# Editing a nanobody against an Agenet domain-containing protein

The target is an Agenet domain-containing protein from Mesangiospermae.

Target sequence: MVFRRGDQVEVSSKEDGFAGSYFPATVVSELTKEEYIVQYMTLLKEDKSGPLREIVAPDEIRPVPPEIPATGFNLRDRVDAFANDGWWVGKITGKIGAKYFVRFQSTGDEGAYSLSDLRVHQEYVNGKWVPS

Starting nanobody, numbered sequentially along the chain: QVQLQESGGGLVQAGGSLRLSCAASGSSISDMVLGWYRQAPGKQRELVAVIFEGTTSYADSVKGRFTISRDNAKNTVYLQMDSLRPEDTAVYYCNARDVDKGDAEYWGQGTQVTVSS

Predicted structure:
Amino acid sequence: MVFRRGDQVEVSSKEDGFAGSYFPATVVSELTKEEYIVQYMTLLKEDKSGPLREIVAPDEIRPVPPEIPATGFNLRDRVDAFANDGWWVGKITGKIGAKYFVRFQSTGDEGAYSLSDLRVHQEYVNGKWVPS
Amino acid sequence: QVQLQESGGGLVQAGGSLRLSCAASGSSISDMVLGWYRQAPGKQRELVAVIFEGTTSYADSVKGRFTISRDNAKNTVYLQMDSLRPEDTAVYYCNARDVDKGDAEYWGQGTQVTVSS
Repeated sequence: MVFRRGDQVEVSSKEDGFAGSYFPATVVSELTKEEYIVQYMTLLKEDKSGPLREIVAPDEIRPVPPEIPATGFNLRDRVDAFANDGWWVGKITGKIGAKYFVRFQSTGDEGAYSLSDLRVHQEYVNGKWVPS
Repeated sequence: QVQLQESGGGLVQAGGSLRLSCAASGSSISDMVLGWYRQAPGKQRELVAVIFEGTTSYADSVKGRFTISRDNAKNTVYLQMDSLRPEDTAVYYCNARDVDKGDAEYWGQGTQVTVSS
């Protein structure tokens, strides 16, 4: 996959506890070997002086998933919840009122999220988006 | 405008070390993408190492042997080259890119590194 300056992308980490998480970013520059410089839309530098920018490897970057409208979710649906400045994959474990409970794959933690903080989970495999 | 001048190249035996320097003048390079490229005779120029803010990347062929660094107070970027091999023989070029100014790009004139077996 080839990205260009200005493309909206999502960036993952190989570090423990970040499996299945993706953070929104914009491509700032291309490097050789399909590496990129990105600027995060949400993550900040440690000193909070501005957006975090870093070099990312080809297996850490993907396009933004296509928007799939959802009016609600069912038990055990796989979703991404927007939390801690990024999207985290989990499963619906219940609903109380307008809030959905999501158990996260990476940590096993559970939280409550409104529909507006959730999206249909999708996998990016061989340059194609597939439902999960 | 940024002007870049490399130094530190030369002839060294395999297994040896060299430290390349790239002094910049005209403007600060502290917020720029700084890199070292090399070009061997008959080959395309290739990225060796790059540093941007708190992050670096290296060509696979030099990982563990080369280290890019910078000294913002001296407006200078460095390439420490250890465990040199004959295949590292090339002209080494310093590069700076200002991603905040339309990816404006600046190159040095290059410094020859020759590694004898």

All structures and outcomes here are computed, so every statement about binding is a prediction, not a measurement.

## Round 1: glutamate in place of Asp31, isoleucine in place of Glu53, leucine in place of Thr56

The binder's Glu53, in CDR2, forms salt bridges with the target's Lys45 and Arg53. Asp31 in CDR1 only grazes that arginine, and Thr56 in CDR2 grazes target Ile55.

The variant badly underperforms the starting design in silico and yields no reliable pose. Removing an acid from between two positive charges is a plausible cause, though the three edits cannot be separated.

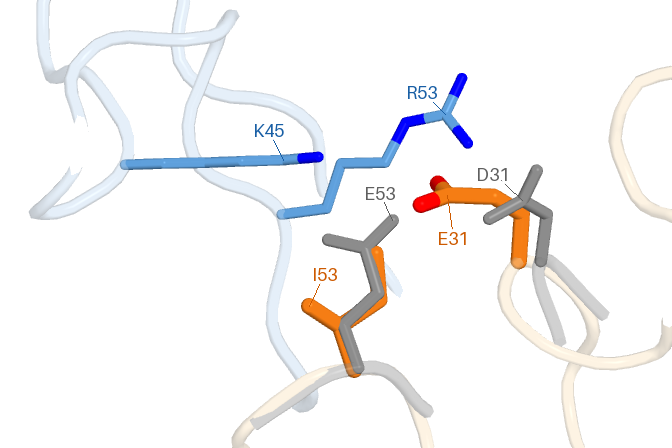
Isoleucine in place of Glu53 and glutamate in place of Asp31 near target Lys45 and Arg53, with old side chains gray, new ones orange and target residues blue. The close-ups each come from a single predicted structure, whose polar contacts are dashed; a bond that most other predictions lack is treated as absent in the text.

## Round 2: tryptophan in place of Phe52, serine in place of Glu53, leucine in place of Ser57

In CDR2, Phe52 rests against the target's Ile37, Arg53 and Ile55. Glu53 supplies its two salt bridges, and Ser57 hydrogen-bonds to target Glu35.

Predicted affinity falls. Tryptophan additionally reaches target Glu54, and leucine lies against target Leu31 and Glu35, but serine finds no lasting partner. The added nonpolar contact apparently cannot repay the lost polar bonds.

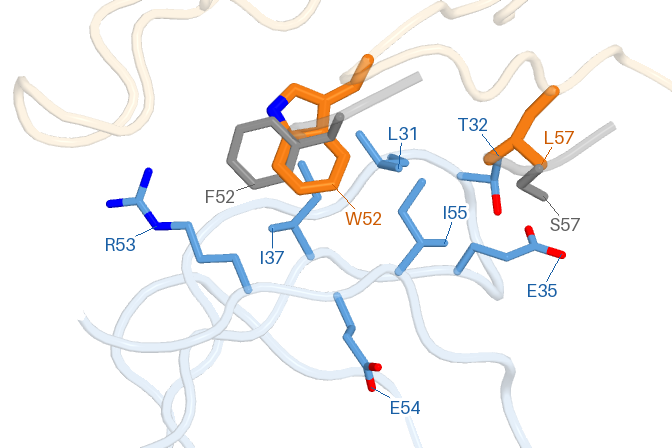
Tryptophan in place of Phe52 and leucine in place of Ser57, with target Leu31, Glu35, Ile37, Arg53 and Ile55.

## Round 3: leucine in place of Phe52, valine in place of Thr56, alanine in place of Asp103

Phe52 covers the target's strand residues Ile37, Arg53 and Ile55. Thr56 brushes that Ile55, while Asp103 in CDR3 brushes target Arg5 and Ser29.

These edits are expected to reduce affinity. Leucine keeps the ring's partners, valine stays peripheral and alanine disengages. Although the binder's Asp31 gains a salt bridge to target Lys45, the unedited Glu53 loses hold of target Arg53, which may be the greater cost.

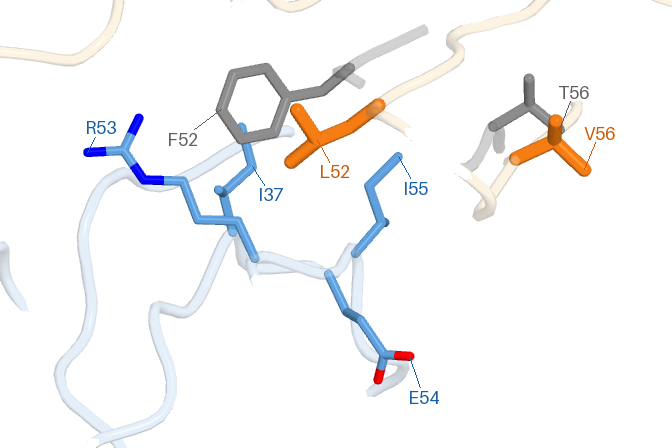
Leucine in place of Phe52 and valine in place of Thr56, with target Ile37, Arg53, Glu54 and Ile55.

## Round 4: serine in place of Thr55

The binder's Thr55, in CDR2, lies against Glu54 and Ile55 on a target strand.

Predicted affinity rises, and this variant becomes the incumbent. Serine keeps both contacts and adds a hydrogen bond to the backbone of target Ile55. It is threonine without the methyl group, so the likely explanation is that the slimmer residue can settle into better bonding geometry.

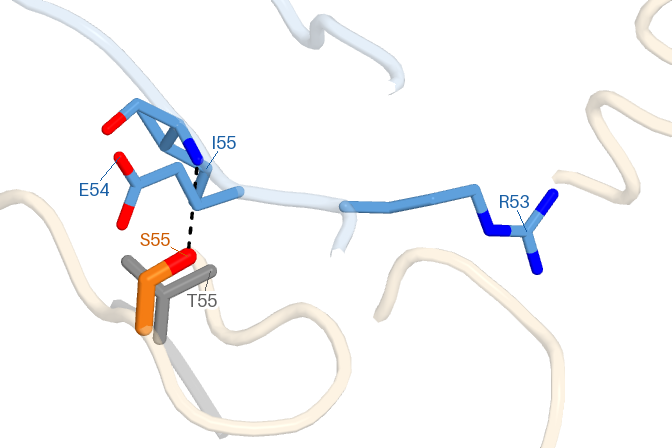
Serine in place of Thr55, with target Arg53, Glu54 and Ile55.

## Round 5: tyrosine in place of Phe52, leucine in place of Ser55, lysine in place of Arg97

Phe52 sits on its patch of the target, Ser55 makes the new backbone bond, and Arg97 in CDR3 hydrogen-bonds to target Ser29.

Predicted affinity decreases sharply. Lysine preserves the Ser29 bond, but leucine, lacking a hydroxyl, loses serine's. Tyrosine hydrogen-bonds to target Arg53 and leaves target Ile55, while the binder's Glu53 loses its bridge to that arginine. The damage therefore seems to lie in CDR2.

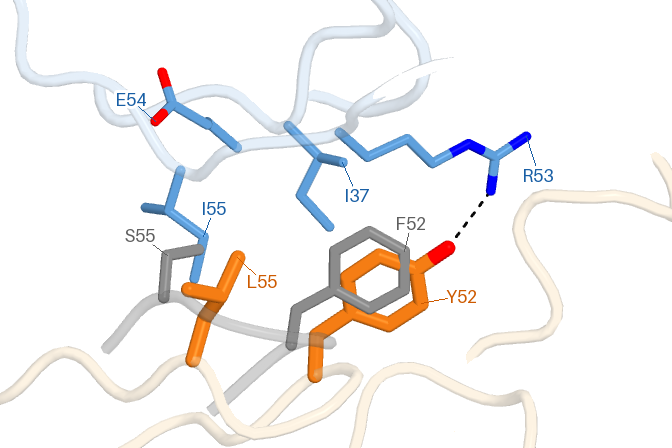
Tyrosine in place of Phe52 and leucine in place of Ser55, with target Ile37, Arg53, Glu54 and Ile55.

## Round 6: isoleucine in place of Val33, tyrosine in place of Val50, serine in place of Asp103

Val33 in CDR1 touches target Ile37, and Val50 in CDR2 touches target Leu31 and Ile55. In the incumbent, Asp103 forms a salt bridge with target Arg5.

The variant underperforms in silico. Isoleucine adds contact with target Leu31 and tyrosine bonds to the backbone of target Thr32, but serine detaches and the binder's Val99 slips off target Val28. Losses in CDR3 may outweigh the gains.

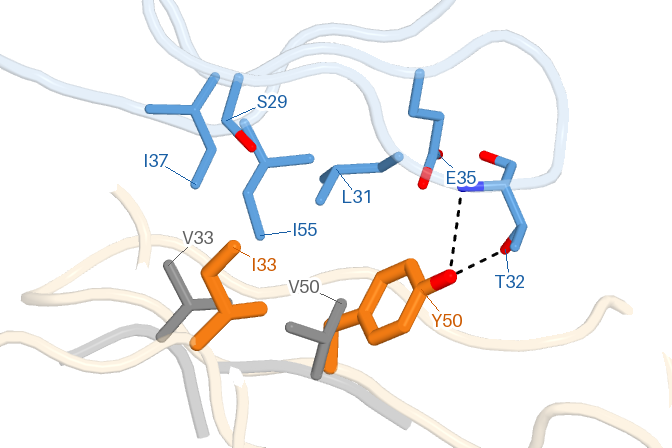
Tyrosine in place of Val50 and isoleucine in place of Val33, with target Leu31, Thr32, Ile37 and Ile55.

## Round 7: proline in place of Val99

Val99 in CDR3 hydrogen-bonds through its backbone to target Arg5 and leans on target Val28.

Predicted affinity falls. The backbone bond survives, but the Val28 contact disappears. With only one edit, the inference is fairly direct: that hydrophobic contact probably matters, although proline may also constrain the loop unfavorably.

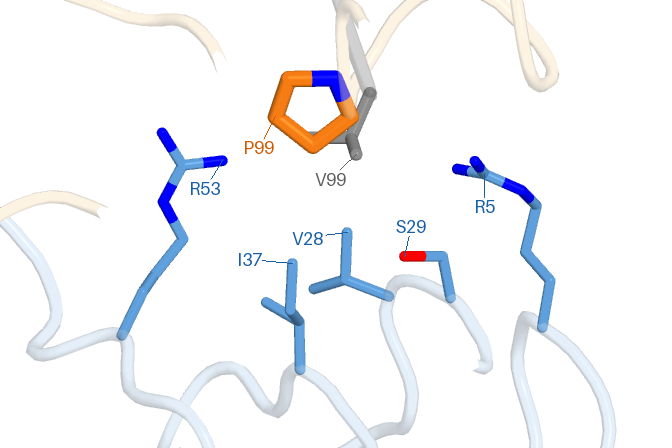
Proline in place of Val99, with target Arg5, Val28 and Ser29.

## Round 8: glutamate in place of Phe52, arginine in place of Ser55, glutamate in place of Asp100

Phe52 spans the target's Ile37, Arg53 and Ile55, and Ser55 bonds to the backbone of that Ile55. Asp100 in CDR3 pairs with target Arg53.

This combination is expected to reduce affinity greatly. Both new glutamates bridge to target Arg53, but the binder's Glu53 loses its own bridge. Position 52 abandons both isoleucines, and the new arginine only skims the strand. Extra charge appears a poor exchange for hydrophobic cover and a backbone bond.

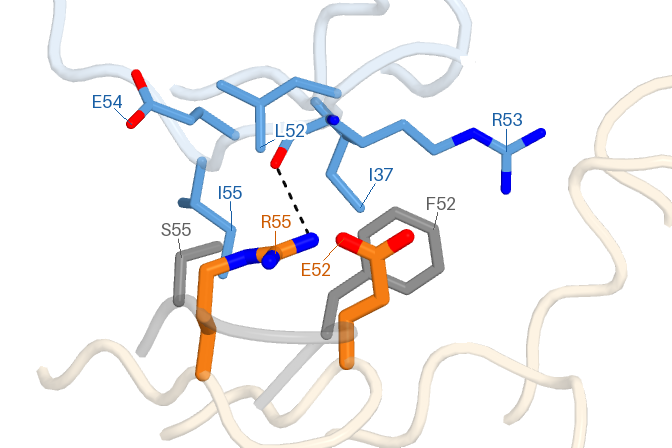
Arginine in place of Ser55 and glutamate in place of Phe52, with target Ile37, Arg53, Glu54 and Ile55.

## Round 9: leucine in place of Glu53, isoleucine in place of Val99, glutamate in place of Asp100

Glu53 pairs with target Lys45 and Arg53, and Asp100 shares that arginine. Val99 contacts target Val28 and Arg5.

Predicted affinity decreases steeply. Glutamate at 100 retains its bridge, and isoleucine retains the Val28 contact but not the bond to Arg5. Leucine forfeits both salt bridges, probably the largest loss.

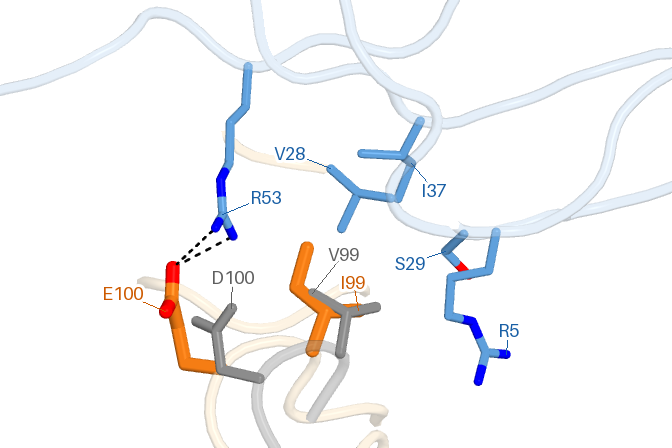
Isoleucine in place of Val99 and glutamate in place of Asp100, with target Arg5, Val28 and Arg53.

## Round 10: aspartate in place of Val50, leucine in place of Phe52, tyrosine in place of Thr56

Val50 and Phe52 together cover the target's Leu31, Ile37 and Ile55, while Thr56 is at the margin.

The incumbent outperforms this variant in silico. Aspartate leaves target Leu31 and sits near target Glu35, where like charges should repel. Tyrosine adds little. Leucine keeps the ring's partners, yet as in round 3 the binder's Glu53 loses its bridge to target Arg53.

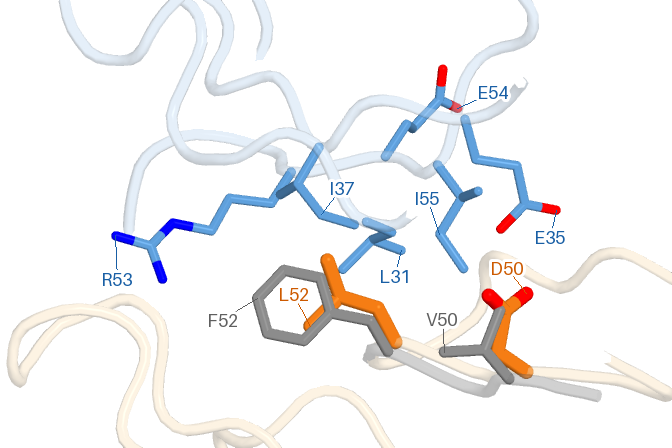
Leucine in place of Phe52 and aspartate in place of Val50, with target Leu31, Glu35, Ile37, Arg53 and Ile55.

## Round 11: serine in place of Phe52, tyrosine in place of Glu53, glycine in place of Ser55

These CDR2 residues supply, respectively, cover for the target's Ile37 and Ile55, salt bridges to its Lys45 and Arg53, and a bond to its backbone.

Predicted affinity falls drastically, and the model cannot place the binder with confidence. Removing ring, acid and hydroxyl together presumably leaves too little to anchor the loop.

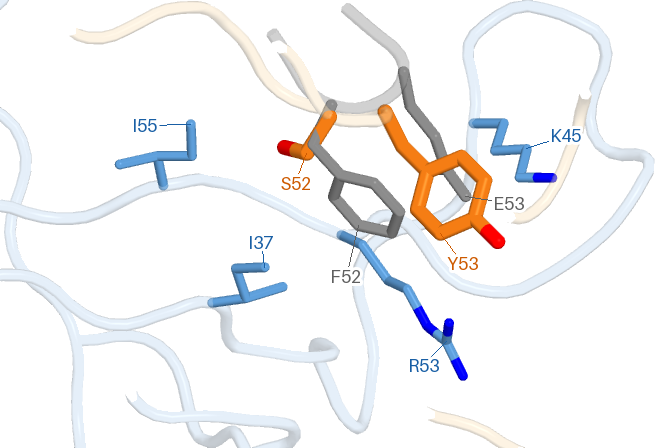
Tyrosine in place of Glu53 and serine in place of Phe52, with target Ile37, Lys45, Arg53 and Ile55.

## Round 12: isoleucine in place of Val33, arginine in place of Phe52, alanine in place of Asp103

Val33 and Phe52 both touch target Ile37, with the ring also meeting target Arg53 and Ile55. Asp103 pairs with target Arg5.

The variant underperforms by a wide margin in silico, again without a trustworthy pose. The isoleucine and alanine each appeared earlier in variants that still docked, so suspicion falls on arginine, which would put a positive charge beside target Arg53.

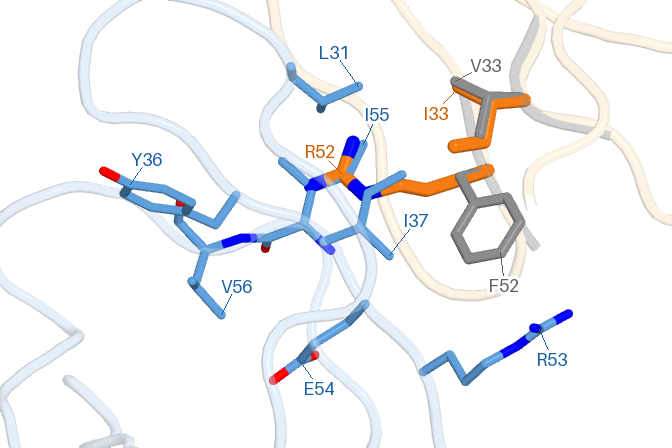
Arginine in place of Phe52 and isoleucine in place of Val33, laid onto the incumbent's pose, with target Ile37, Arg53 and Ile55.

## Round 13: alanine in place of Val33, isoleucine in place of Thr56, arginine in place of Ser57

Val33 contacts target Ile37, Thr56 grazes target Ile55, and Ser57 hydrogen-bonds to target Glu35.

The edits are expected to enhance affinity, and all three carry forward in the new incumbent. Arginine gives up the Glu35 bond and lies along target Ile55 and Ala57, while alanine and isoleucine make only faint contact. The binder's framework Tyr37 now bonds to the backbone of target Leu31, and Arg97 trades its Ser29 bond for contact with that leucine. Asp103 stays against target Arg5 without the salt bridge. A small shift in seating may explain the gain, but no single edit can be credited.

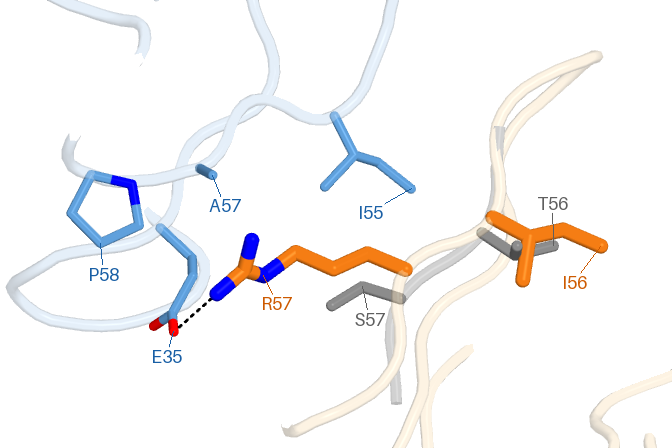
Arginine in place of Ser57 and isoleucine in place of Thr56, with target Glu35, Ile55, Ala57 and Pro58.

## Round 14: threonine in place of Asp103

Asp103 now touches target Arg5 and hydrogen-bonds to target Ser29 and the backbone of target Glu30.

Predicted affinity decreases. Threonine keeps no consistent hold on the target, like alanine and serine before it. This isolated edit suggests that the carboxylate serves here in a way a small neutral side chain cannot.

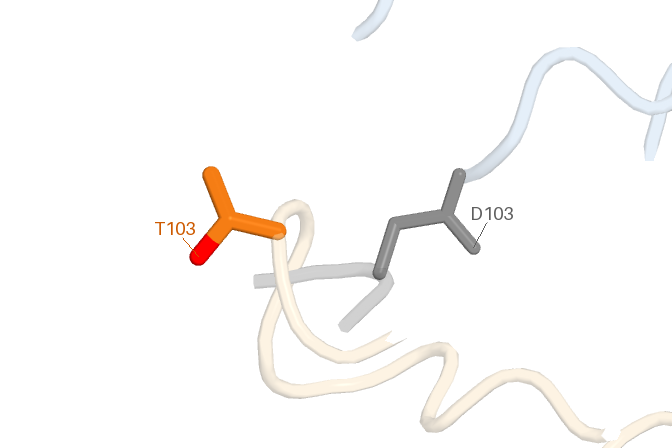
Threonine in place of Asp103, with the old binder laid onto the new pose and no target residue close enough to draw.

## Round 15: leucine in place of Gly102

Gly102 in CDR3 makes only glancing contact with target Arg5.

The variant underperforms in silico. Leucine does settle against Arg5, but the binder's Asp103 comes away from it, Val99 moves from target Val28 to Ser29, and Arg97 leaves target Leu31. Glycine's small size or flexibility probably lets its neighbors sit properly.

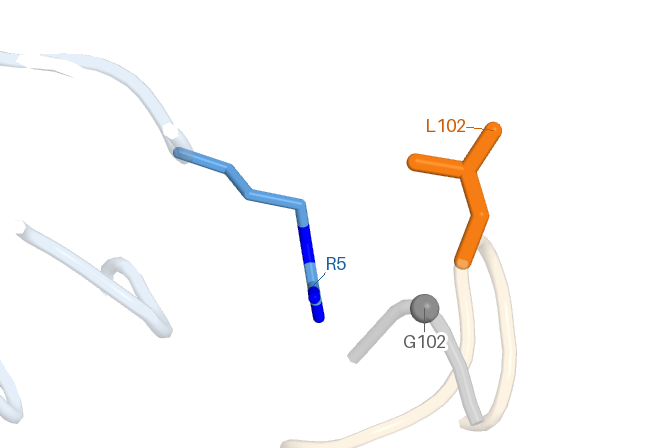
Leucine in place of Gly102, with target Arg5.

## Round 16: leucine in place of Ile51, lysine in place of Arg57, isoleucine in place of Asp100

Ile51 in CDR2 brushes target Ile55, Arg57 lies along target Ile55 and Ala57, and Asp100 pairs with target Arg53.

Predicted affinity falls steeply. Leucine stays peripheral and lysine gains a salt bridge to target Glu60, but isoleucine loses the one to Arg53. The binder's Tyr37, Leu47 and Arg97 also lose contacts along target Glu30 to Thr32. These losses likely overwhelm the new ion pair.

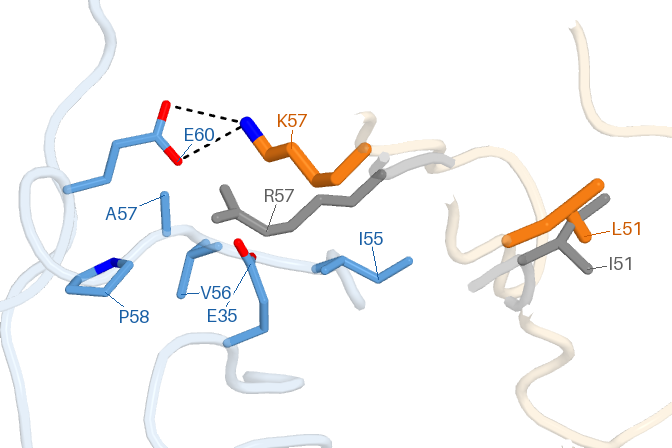
Lysine in place of Arg57 and leucine in place of Ile51, with target Ile55, Val56, Ala57 and Glu60.

## The final design

The best design is the incumbent from round 13, carrying Ala33, Ser55, Ile56 and Arg57. It far outperforms the starting nanobody in silico, and its interface is predicted with confidence.

Final sequence: QVQLQESGGGLVQAGGSLRLSCAASGSSISDMALGWYRQAPGKQRELVAVIFEGSIRYADSVKGRFTISRDNAKNTVYLQMDSLRPEDTAVYYCNARDVDKGDAEYWGQGTQVTVSS

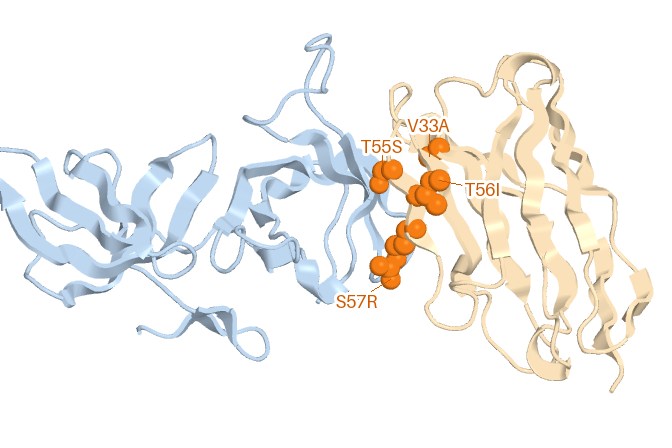
The final complex, with the target pale blue, the binder pale orange and the side chains that differ from the start as orange spheres.

## What this target wants from a binder

The predictions favor hydrophobic cover for the target's Leu31, Ile37 and Ile55, supplied by the binder's Val50 and Phe52, and acids at binder positions 53 and 100 facing target Lys45 and Arg53. Every variant that replaces Phe52, Glu53 or Asp100 underperforms in silico, although none tests such an edit alone.

Single edits give firmer guidance. They favor a small hydroxyl at binder position 55 for the target's strand backbone, valine at 99 against target Val28, glycine at 102, and aspartate at 103 beside target Arg5 and Ser29. Arginine at 57 is favored as part of a set with Ala33 and Ile56, in a pose where Tyr37, Leu47 and Arg97 hold target Glu30 to Thr32.

The predictions argue against charge at binder position 52, an acid at 50 near target Glu35, and bulk at 55 or 102. They also disfavor edits that gain one contact while dislodging established ones, especially the salt bridges to target Arg53.